Substitutions in a minibinder against a CWF21 domain-containing protein

The target is a CWF21 domain-containing protein from Coprinellus micaceus.

Target sequence: MDKPLKIVQGHTKMMLFEATIPSGLSLDDDLDFAARGYDDDALSVREYIDTQIELALRDYQDSLEELFARHTREEIASKVAEWRRKLAEVKPLLKPAVNARKAAEKAHKANPNDENLKTMYKKAKQEEAGIRGSVEHAEDEFDFWQKLKPSRSPSPRASPKGKM

Starting binder: SLEFIRREMKRTIEEMEEVTKQIEEVNKELDKLYIKLSNAEGNPEYEEFLEFMIEKYQIELKFLTAVYNLYAQLLATLEEMEKALQ

In silico complex, binder last:
Amino acid sequence: MDKPLKIVQGHTKMMLFEATIPSGLSLDDDLDFAARGYDDDALSVREYIDTQIELALRDYQDSLEELFARHTREEIASKVAEWRRKLAEVKPLLKPAVNARKAAEKAHKANPNDENLKTMYKKAKQEEAGIRGSVEHAEDEFDFWQKLKPSRSPSPRASPKGKM
Amino acid sequence: SLEFIRREMKRTIEEMEEVTKQIEEVNKELDKLYIKLSNAEGNPEYEEFLEFMIEKYQIELKFLTAVYNLYAQLLATLEEMEKALQ
Repeated sequence: MDKPLKIVQGHTKMMLFEATIPSGLSLDDDLDFAARGYDDDALSVREYIDTQIELALRDYQDSLEELFARHTREEIASKVAEWRRKLAEVKPLLKPAVNARKAAEKAHKANPNDENLKTMYKKAKQEEAGIRGSVEHAEDEFDFWQKLKPSRSPSPRASPKGKM
Repeated sequence: SLEFIRREMKRTIEEMEEVTKQIEEVNKELDKLYIKLSNAEGNPEYEEFLEFMIEKYQIELKFLTAVYNLYAQLLATLEEMEKALQ
């Protein structure tokens, strides 16, 4: 979940700058003042910007915590096991379905006027599409729930911190 | 110094380029999720999962956009400093 978050959608955001920072950032000073002060001013502006980025990061983390707080460790472990099982059950079905569709397609093309072969091709396509959809669903669920597991933690268990 | 300001500008541009790359990656993932959602009609469990994933990426996109806007402010300020030193 920890992505390096640093760069850029260029063209559309330049207009927001004028509303945020006053023009005339003391650029009216004499040349000698400008030459000496600008390095410190640039560092001060970067410190301000870095602080605002840290506030945005905190807001982002809070939003994610709110989103993921819907699930206990026990729910996450249960979901991982469920979708691991479902994926293992459905994924092996895909290659046979693809092969069956390919065979039905070849037969239909060899005899285009045979309505039975056209129907069998249509059915094989639908079966392949259904199995492919089920594999995609199970892969997406398993990948998501597996990534929510705490690193180094075993499957969630009942908390020993039950109050007394 | 003009050399320091220009170095900071280059650094900021590189930071903005990285954020744009991440925004593009998030938008690519969102596009995939919207296509899957359109194909998931009739599977409400999968629809609910996909909507949750879309919400997650929308939160990330909001953050990346804020970071981009902040670096754009920094770059514009540095550009005014560069202009004053020339």

None of these binders has been made or tested, and all structures and binding effects are computed.

The first variant changes binder Met16 to Asn, Tyr68 to His and Leu78 to Trp. Predicted binding is essentially unchanged. Positions 16 and 68 have little contact before or after. Trp78 keeps target Ala42 and reaches target Arg46, but the binder shifts and its Thr12 loses a hydrogen bond to that arginine. The starting design remains the parent, the best design so far, on which the next variant is built.

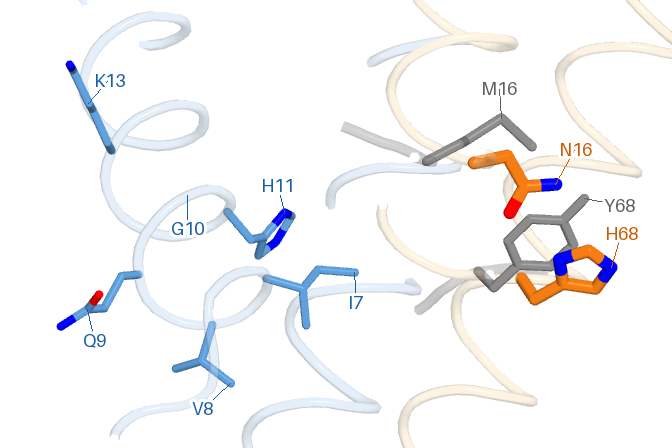
Tyr68 to His and Met16 to Asn near target Ile7 to His11 and Lys13, with old side chains gray, new ones orange and target residues blue. Only one of the repeated predictions is pictured each time, with dashes for its possible hydrogen bonds; the text counts only contacts that most of the models share.

With Lys21 to Leu, Phe49 to Tyr and Thr77 to Asp, computed binding stays about level. Tyr49, in the second helix, lies against target Asp140, Glu141 and Phe144 as Phe did, so the hydroxyl finds no evident new partner. Asp77 still meets target Val45, and position 21 stays out of contact. The parent is kept.

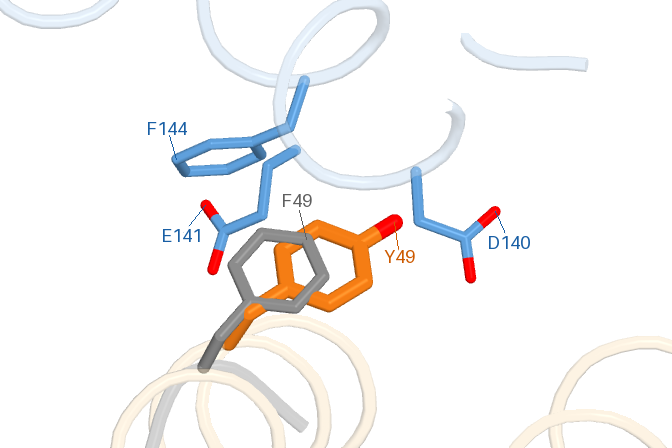
Phe49 to Tyr beside target Asp140, Glu141 and Phe144.

Next come Glu15 to Trp, Glu60 to Asn and Gln73 to Tyr. Predicted affinity hardly moves. Position 15, in the first helix, trades a salt bridge with target Arg46 for packing on target Ile7. Asn60 gains a hydrogen bond to target Tyr60, while position 73 leaves target Thr20 and Ile21 for Ile49. Gains and losses may cancel, and nothing is carried forward.

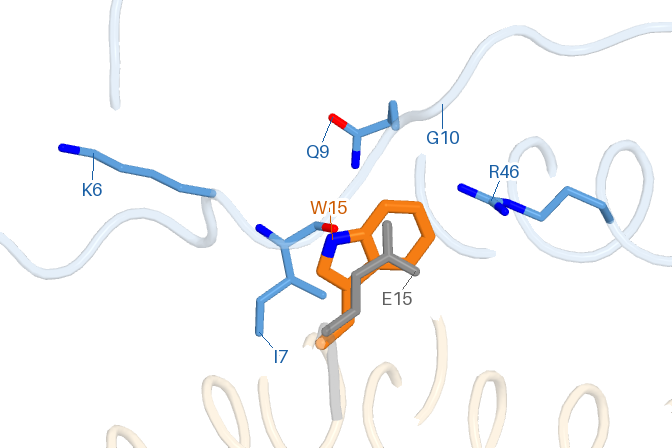
Glu15 to Trp with target Lys6, Ile7, Gln9, Gly10 and Arg46.

Changing Thr20 to Ile, Lys21 to Arg and Glu60 to His also leaves predicted binding unchanged. Neither Ile20 nor Arg21 holds a lasting contact. His60 hydrogen-bonds to target Tyr60, as Asn did, again with no net benefit. The parent stays.

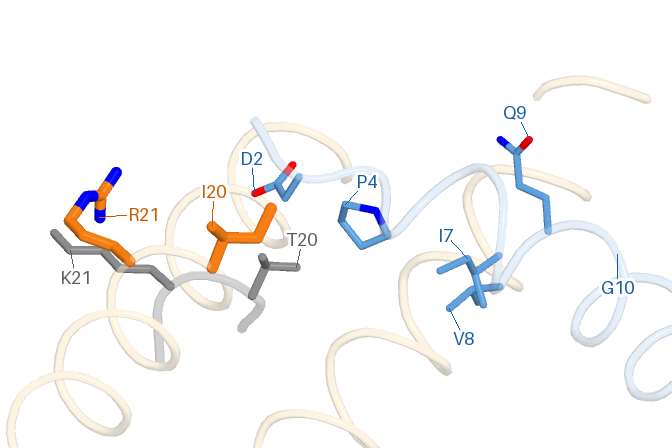
Thr20 to Ile and Lys21 to Arg near target Asp2, Pro4 and Ile7 to Gly10.

Glu18 to Gln, Leu70 to Met and Glu80 to Asp together give about the same computed binding as the parent, which is retained. Positions 18 and 80 are largely outside the interface. Met70 keeps target Gln52 and Ile53 but lets go of Ile49, a loss the interface seems to tolerate.

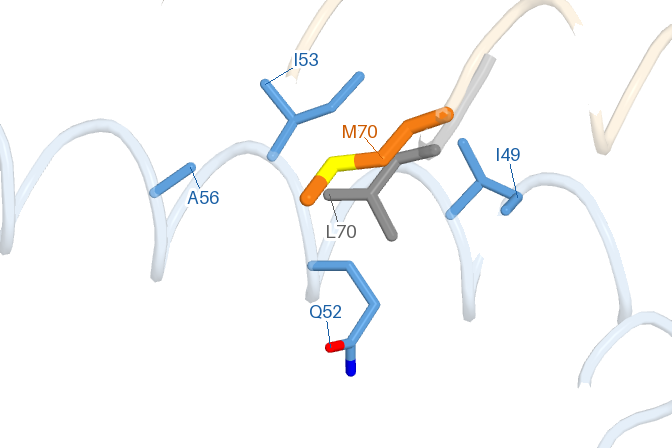
Leu70 to Met among target Ile49, Gln52, Ile53 and Ala56.

The next variant pairs Phe52 to Met with Glu60 to Asp, both in the second helix. Predicted affinity rises. The flexible Met52 stays on target Phe68 and Phe144 while easing off Leu67. The shorter Asp60 hydrogen-bonds to target Tyr60 and adds packing on target Leu5. The binder shifts, bringing its Phe63 against target Val8. Better seating may explain the gain, though neither substitution can be credited alone. This variant becomes the parent.

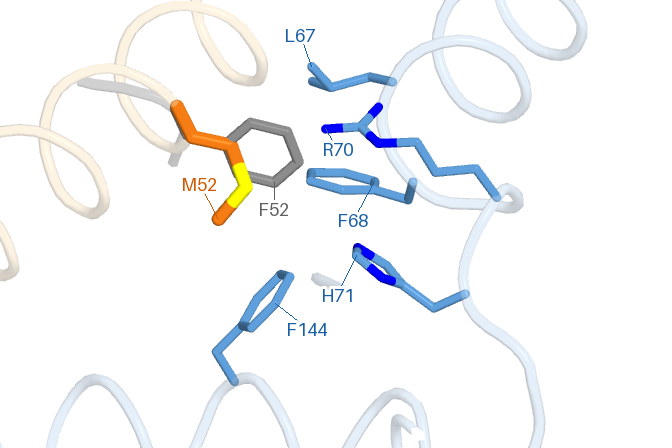
Phe52 to Met with target Leu67, Phe68, Arg70, His71 and Phe144.

When Glu45 to Tyr, Tyr71 to Phe and Ala84 to Leu are introduced, computed binding goes down. Glu45 lay against target Trp83 and His137, despite acidic neighbors, whereas Tyr45 holds no contact. Phe71 and Leu84 keep target Ile53 and Tyr38, respectively. Binder Gln22 also loses hydrogen bonds to the backbone of target Lys6 and Ile7. Either loss could contribute, and the variant is dropped.

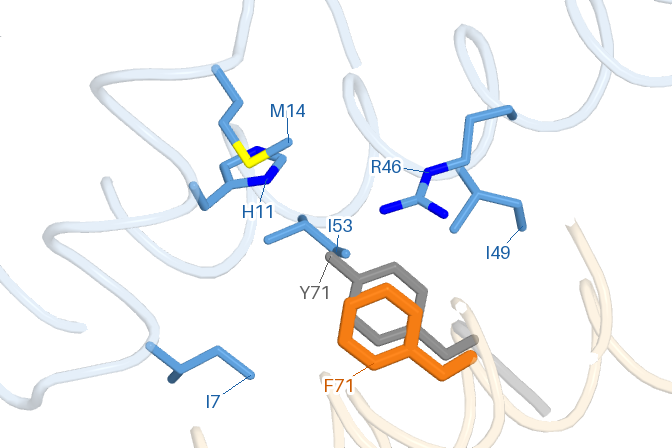
Tyr71 to Phe with target Ile7, His11, Met14, Arg46, Ile49 and Ile53.

Glu45 to Asp, Phe49 to Tyr and Met81 to Ile follow, and predicted binding is reduced. Asp45 keeps the charge but seems too short to reach target Trp83 and His137. Tyr49 loses target Glu141, and the branched Ile81 loses target Asp41. Since Tyr49 was tolerated earlier, positions 45 and 81 are the likelier causes. The parent stands.

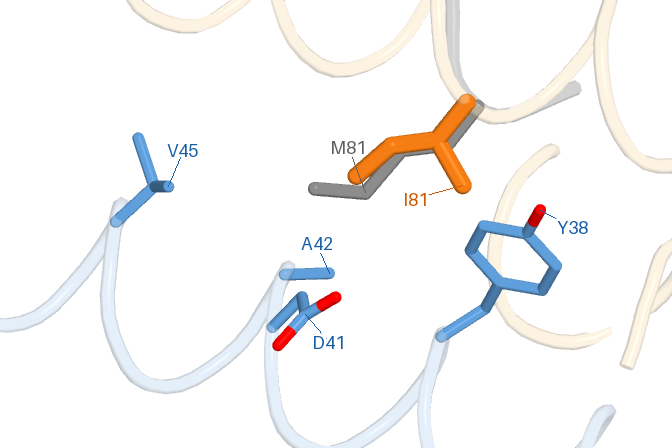
Met81 to Ile beside target Tyr38, Asp41, Ala42 and Val45.

Returning Asp60 to Glu while changing Thr77 to Ala makes little difference to predicted affinity. Glu60 gives up target Leu5 and the hydrogen bond to target Tyr60, and Ala77 only grazes target Val45. This suggests that Asp60 is not essential to the earlier gain, although it stays in the unchanged parent.

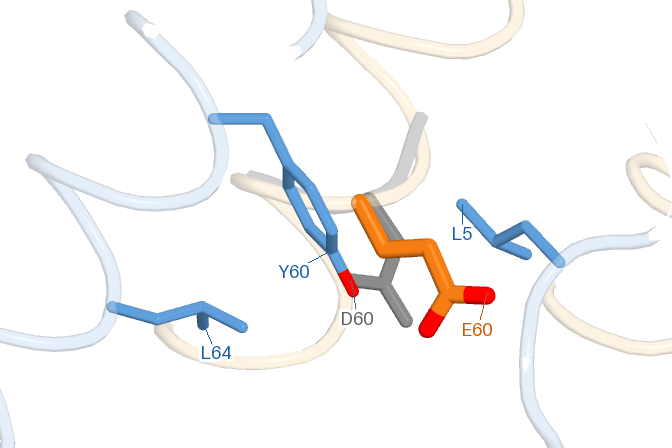
Asp60 to Glu with target Leu5, Tyr60 and Leu64.

With Asn43 to Gln and Thr77 to Ile, predicted affinity falls. Asn43, in the loop between the binder's helices, hydrogen-bonds to target His137, and the longer Gln loses that bond. Ile77 still rests on target Val45, though neighboring binder Leu78 leaves target Ala42. As Asp and Ala were tolerated at 77, the loop change is the stronger suspect. Neither is kept.

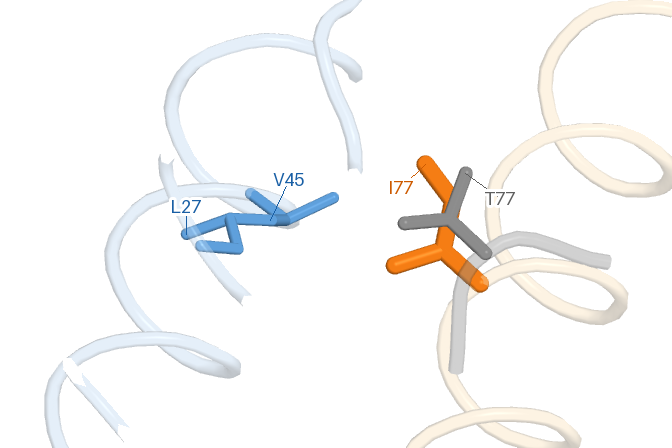
Thr77 to Ile near target Leu27 and Val45.

Another variant combines Glu47 to Gln, Glu55 to Lys and Ile59 to Leu. Predicted binding is improved. The contacts do not show why: position 47 has none, Lys55 lies on target Leu67 as Glu did, and Leu59 meets the same target Tyr60, Ser63 and Leu64. Leucine may fit the helix and this patch better, or removing negative charge may suit a target surface rich in acidic residues. All three substitutions pass into the new parent.

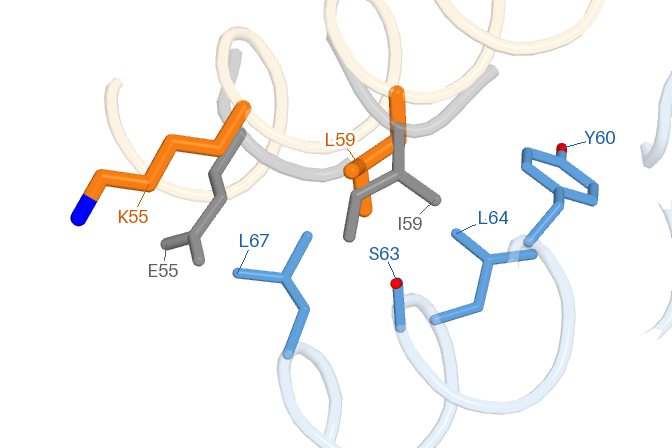
Ile59 to Leu and Glu55 to Lys against target Tyr60, Ser63, Leu64 and Leu67.

Leu50 to Phe and Leu59 to Tyr are tried together, and computed binding goes down sharply. Both rings add contacts, Phe50 with target His137 and Tyr59 with target Leu67. However, binder Asn43 and Glu45 lose their hold on His137, and binder Tyr46 leaves target Glu136. The added bulk plausibly displaces the neighbors, though the two effects cannot be separated. The variant is discarded.

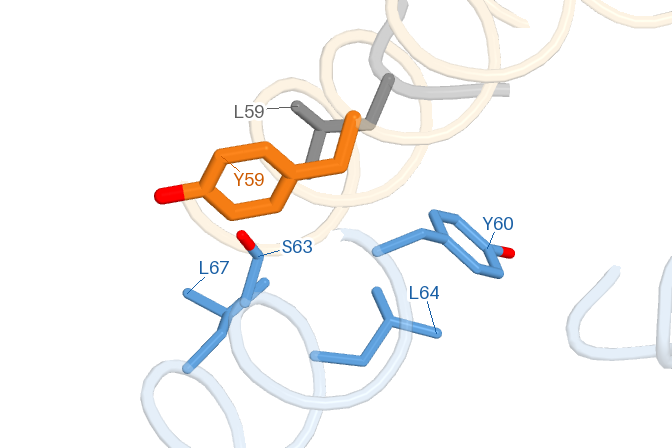
Leu59 to Tyr against target Tyr60, Ser63, Leu64 and Leu67.

For Glu15 to Phe with Gln73 to Asn, predicted binding is unchanged. Phe15 exchanges the salt bridge to target Arg46 for hydrophobic contact with target Met14 and Met15, and Asn73 is out of reach. As with Trp15, new packing may make up for the lost charge pair. The parent carries on.

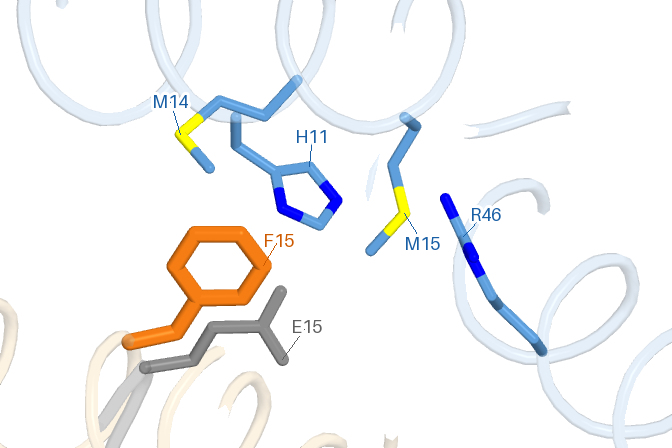
Glu15 to Phe with target His11, Met14, Met15 and Arg46.

Gln22 to Arg and Leu85 to Phe leave computed binding about where it was. Arg22 abandons target Lys6 and Ile7, including a backbone hydrogen bond, and sits near the like-charged target Lys3. Phe85 takes over leucine's contact with target Tyr38. The Gln22 contacts therefore look dispensable, but the parent is not replaced.

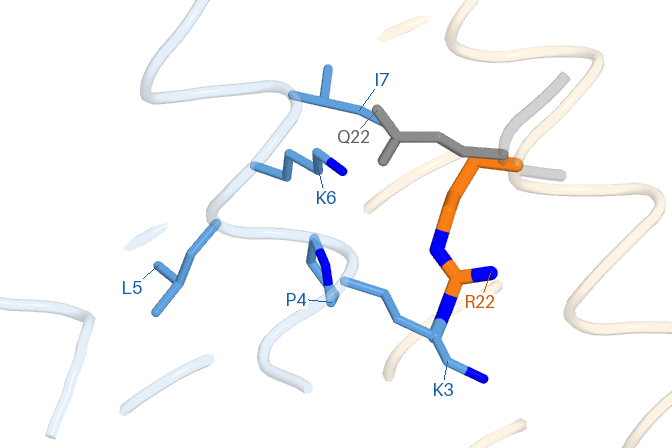
Gln22 to Arg beside target Lys3 to Ile7.

Predicted affinity holds steady with Thr12 to Asp and Lys55 to Trp. Despite its complementary charge, Asp12 only brushes target Arg46, to which Thr was hydrogen-bonded. Trp55 lies on target Leu67 just as Lys did, suggesting that a positive charge is not required there. Neither is adopted.

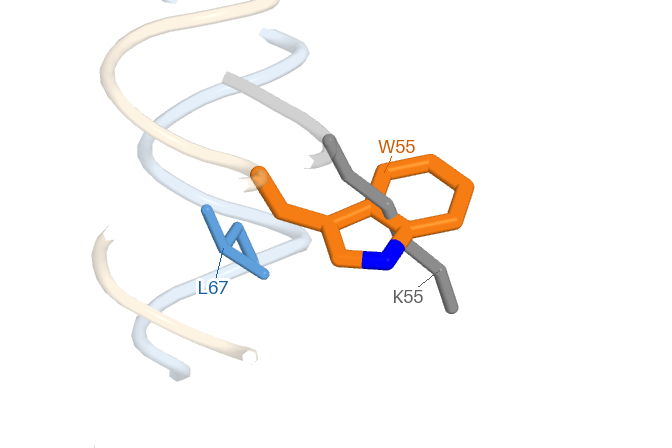
Lys55 to Trp beside target Leu67.

The next substitutions are Asn43 to Ser, Tyr46 to Trp and Leu70 to Lys. Predicted binding is reduced. Ser43, like Gln, fails to bond to target His137. Trp46 reaches target Gly133 but, lacking tyrosine's hydroxyl, loses the hydrogen bond to target Asp140. Lys70 preserves leucine's contacts, though it brings a charge near target Ile49 and Ile53. The lost hydrogen bonds are a plausible cause, and the parent remains.

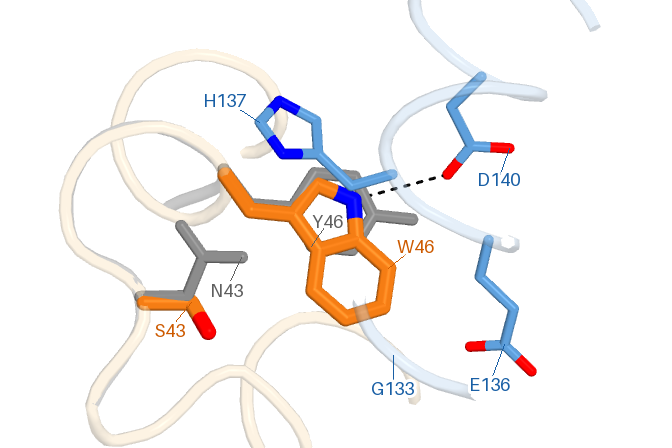
Tyr46 to Trp and Asn43 to Ser with target Gly133, Glu136, His137 and Asp140.

Phe4 to Ser, Val67 to Ile and Leu78 to Lys have little net effect on computed binding. Ser4 loses target Asp39 and Leu43, Ile67 keeps target Ile53 but not Ile7, and Lys78 scarcely reaches target Ala42. The binder also shifts. The contacts do not explain why these losses cost so little, and the parent is kept.

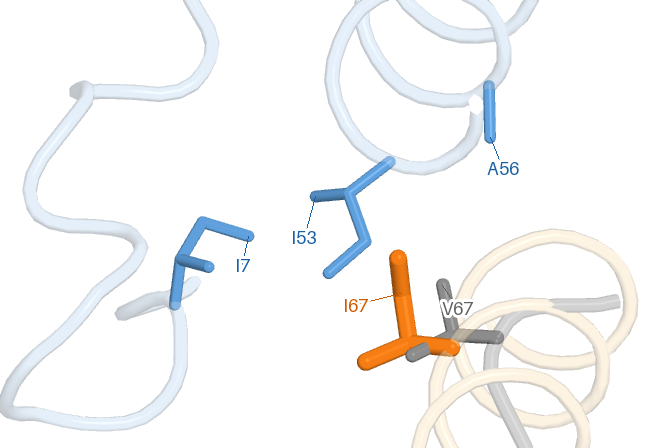
Val67 to Ile with target Ile7, Ile53 and Ala56.

With Asp60 to Glu and Leu70 to Tyr, predicted affinity is much the same. Glu60 again loses its hydrogen bond to target Tyr60. Tyr70 covers target Ile49, Gln52 and Ile53 as Leu did, so there appears to be room for a ring but no reward. This variant is set aside.

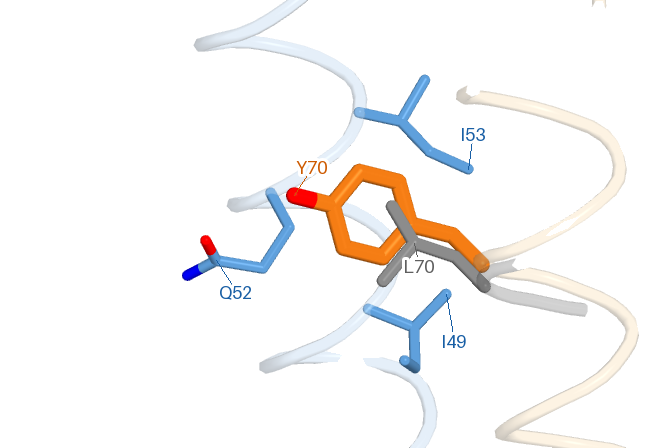
Leu70 to Tyr against target Ile49, Gln52 and Ile53.

The best design overall carries Glu47 to Gln, Phe52 to Met, Glu55 to Lys, Ile59 to Leu and Glu60 to Asp. Its predicted binding is greatly improved over the start, and its interface is modelled with confidence.

Final binder: SLEFIRREMKRTIEEMEEVTKQIEEVNKELDKLYIKLSNAEGNPEYQEFLEMMIKKYQLDLKFLTAVYNLYAQLLATLEEMEKALQ

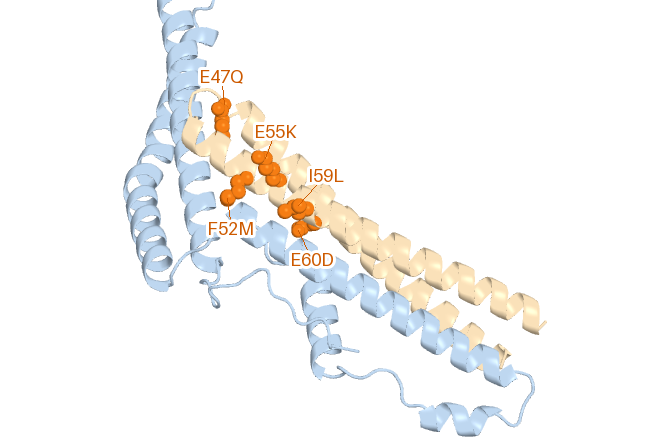
The final complex, with the target pale blue, the binder pale orange and side chains that differ from the start as orange spheres.

The predictions favor a long, mostly hydrophobic face on the binder's second helix. Phe49, Met52 and Met53 gather around target Phe144, Leu59 and Phe63 lie on target Tyr60, Val67, Leu70 and Tyr71 cover target Ile53, and Leu74 through Leu85 run from target Val45 to Tyr38. Met53, Phe63 and Leu74 were never varied, so their roles rest on the structure alone. The gains came with Met at 52 and Leu at 59, each alongside other changes, including less negative charge at 47 and 55.

They also favor keeping the polar group around target His137 and Asp140: Asn at binder position 43, Glu at 45 and Tyr at 46. Every variant that altered one of these had lower computed binding, though always with other substitutions present. Aromatic bulk at 50 and 59 together is the clearest thing to avoid. Binder positions 12, 15, 22 and 60 are more permissive, and a hydrogen bond or salt bridge gained or lost there says little by itself about predicted affinity.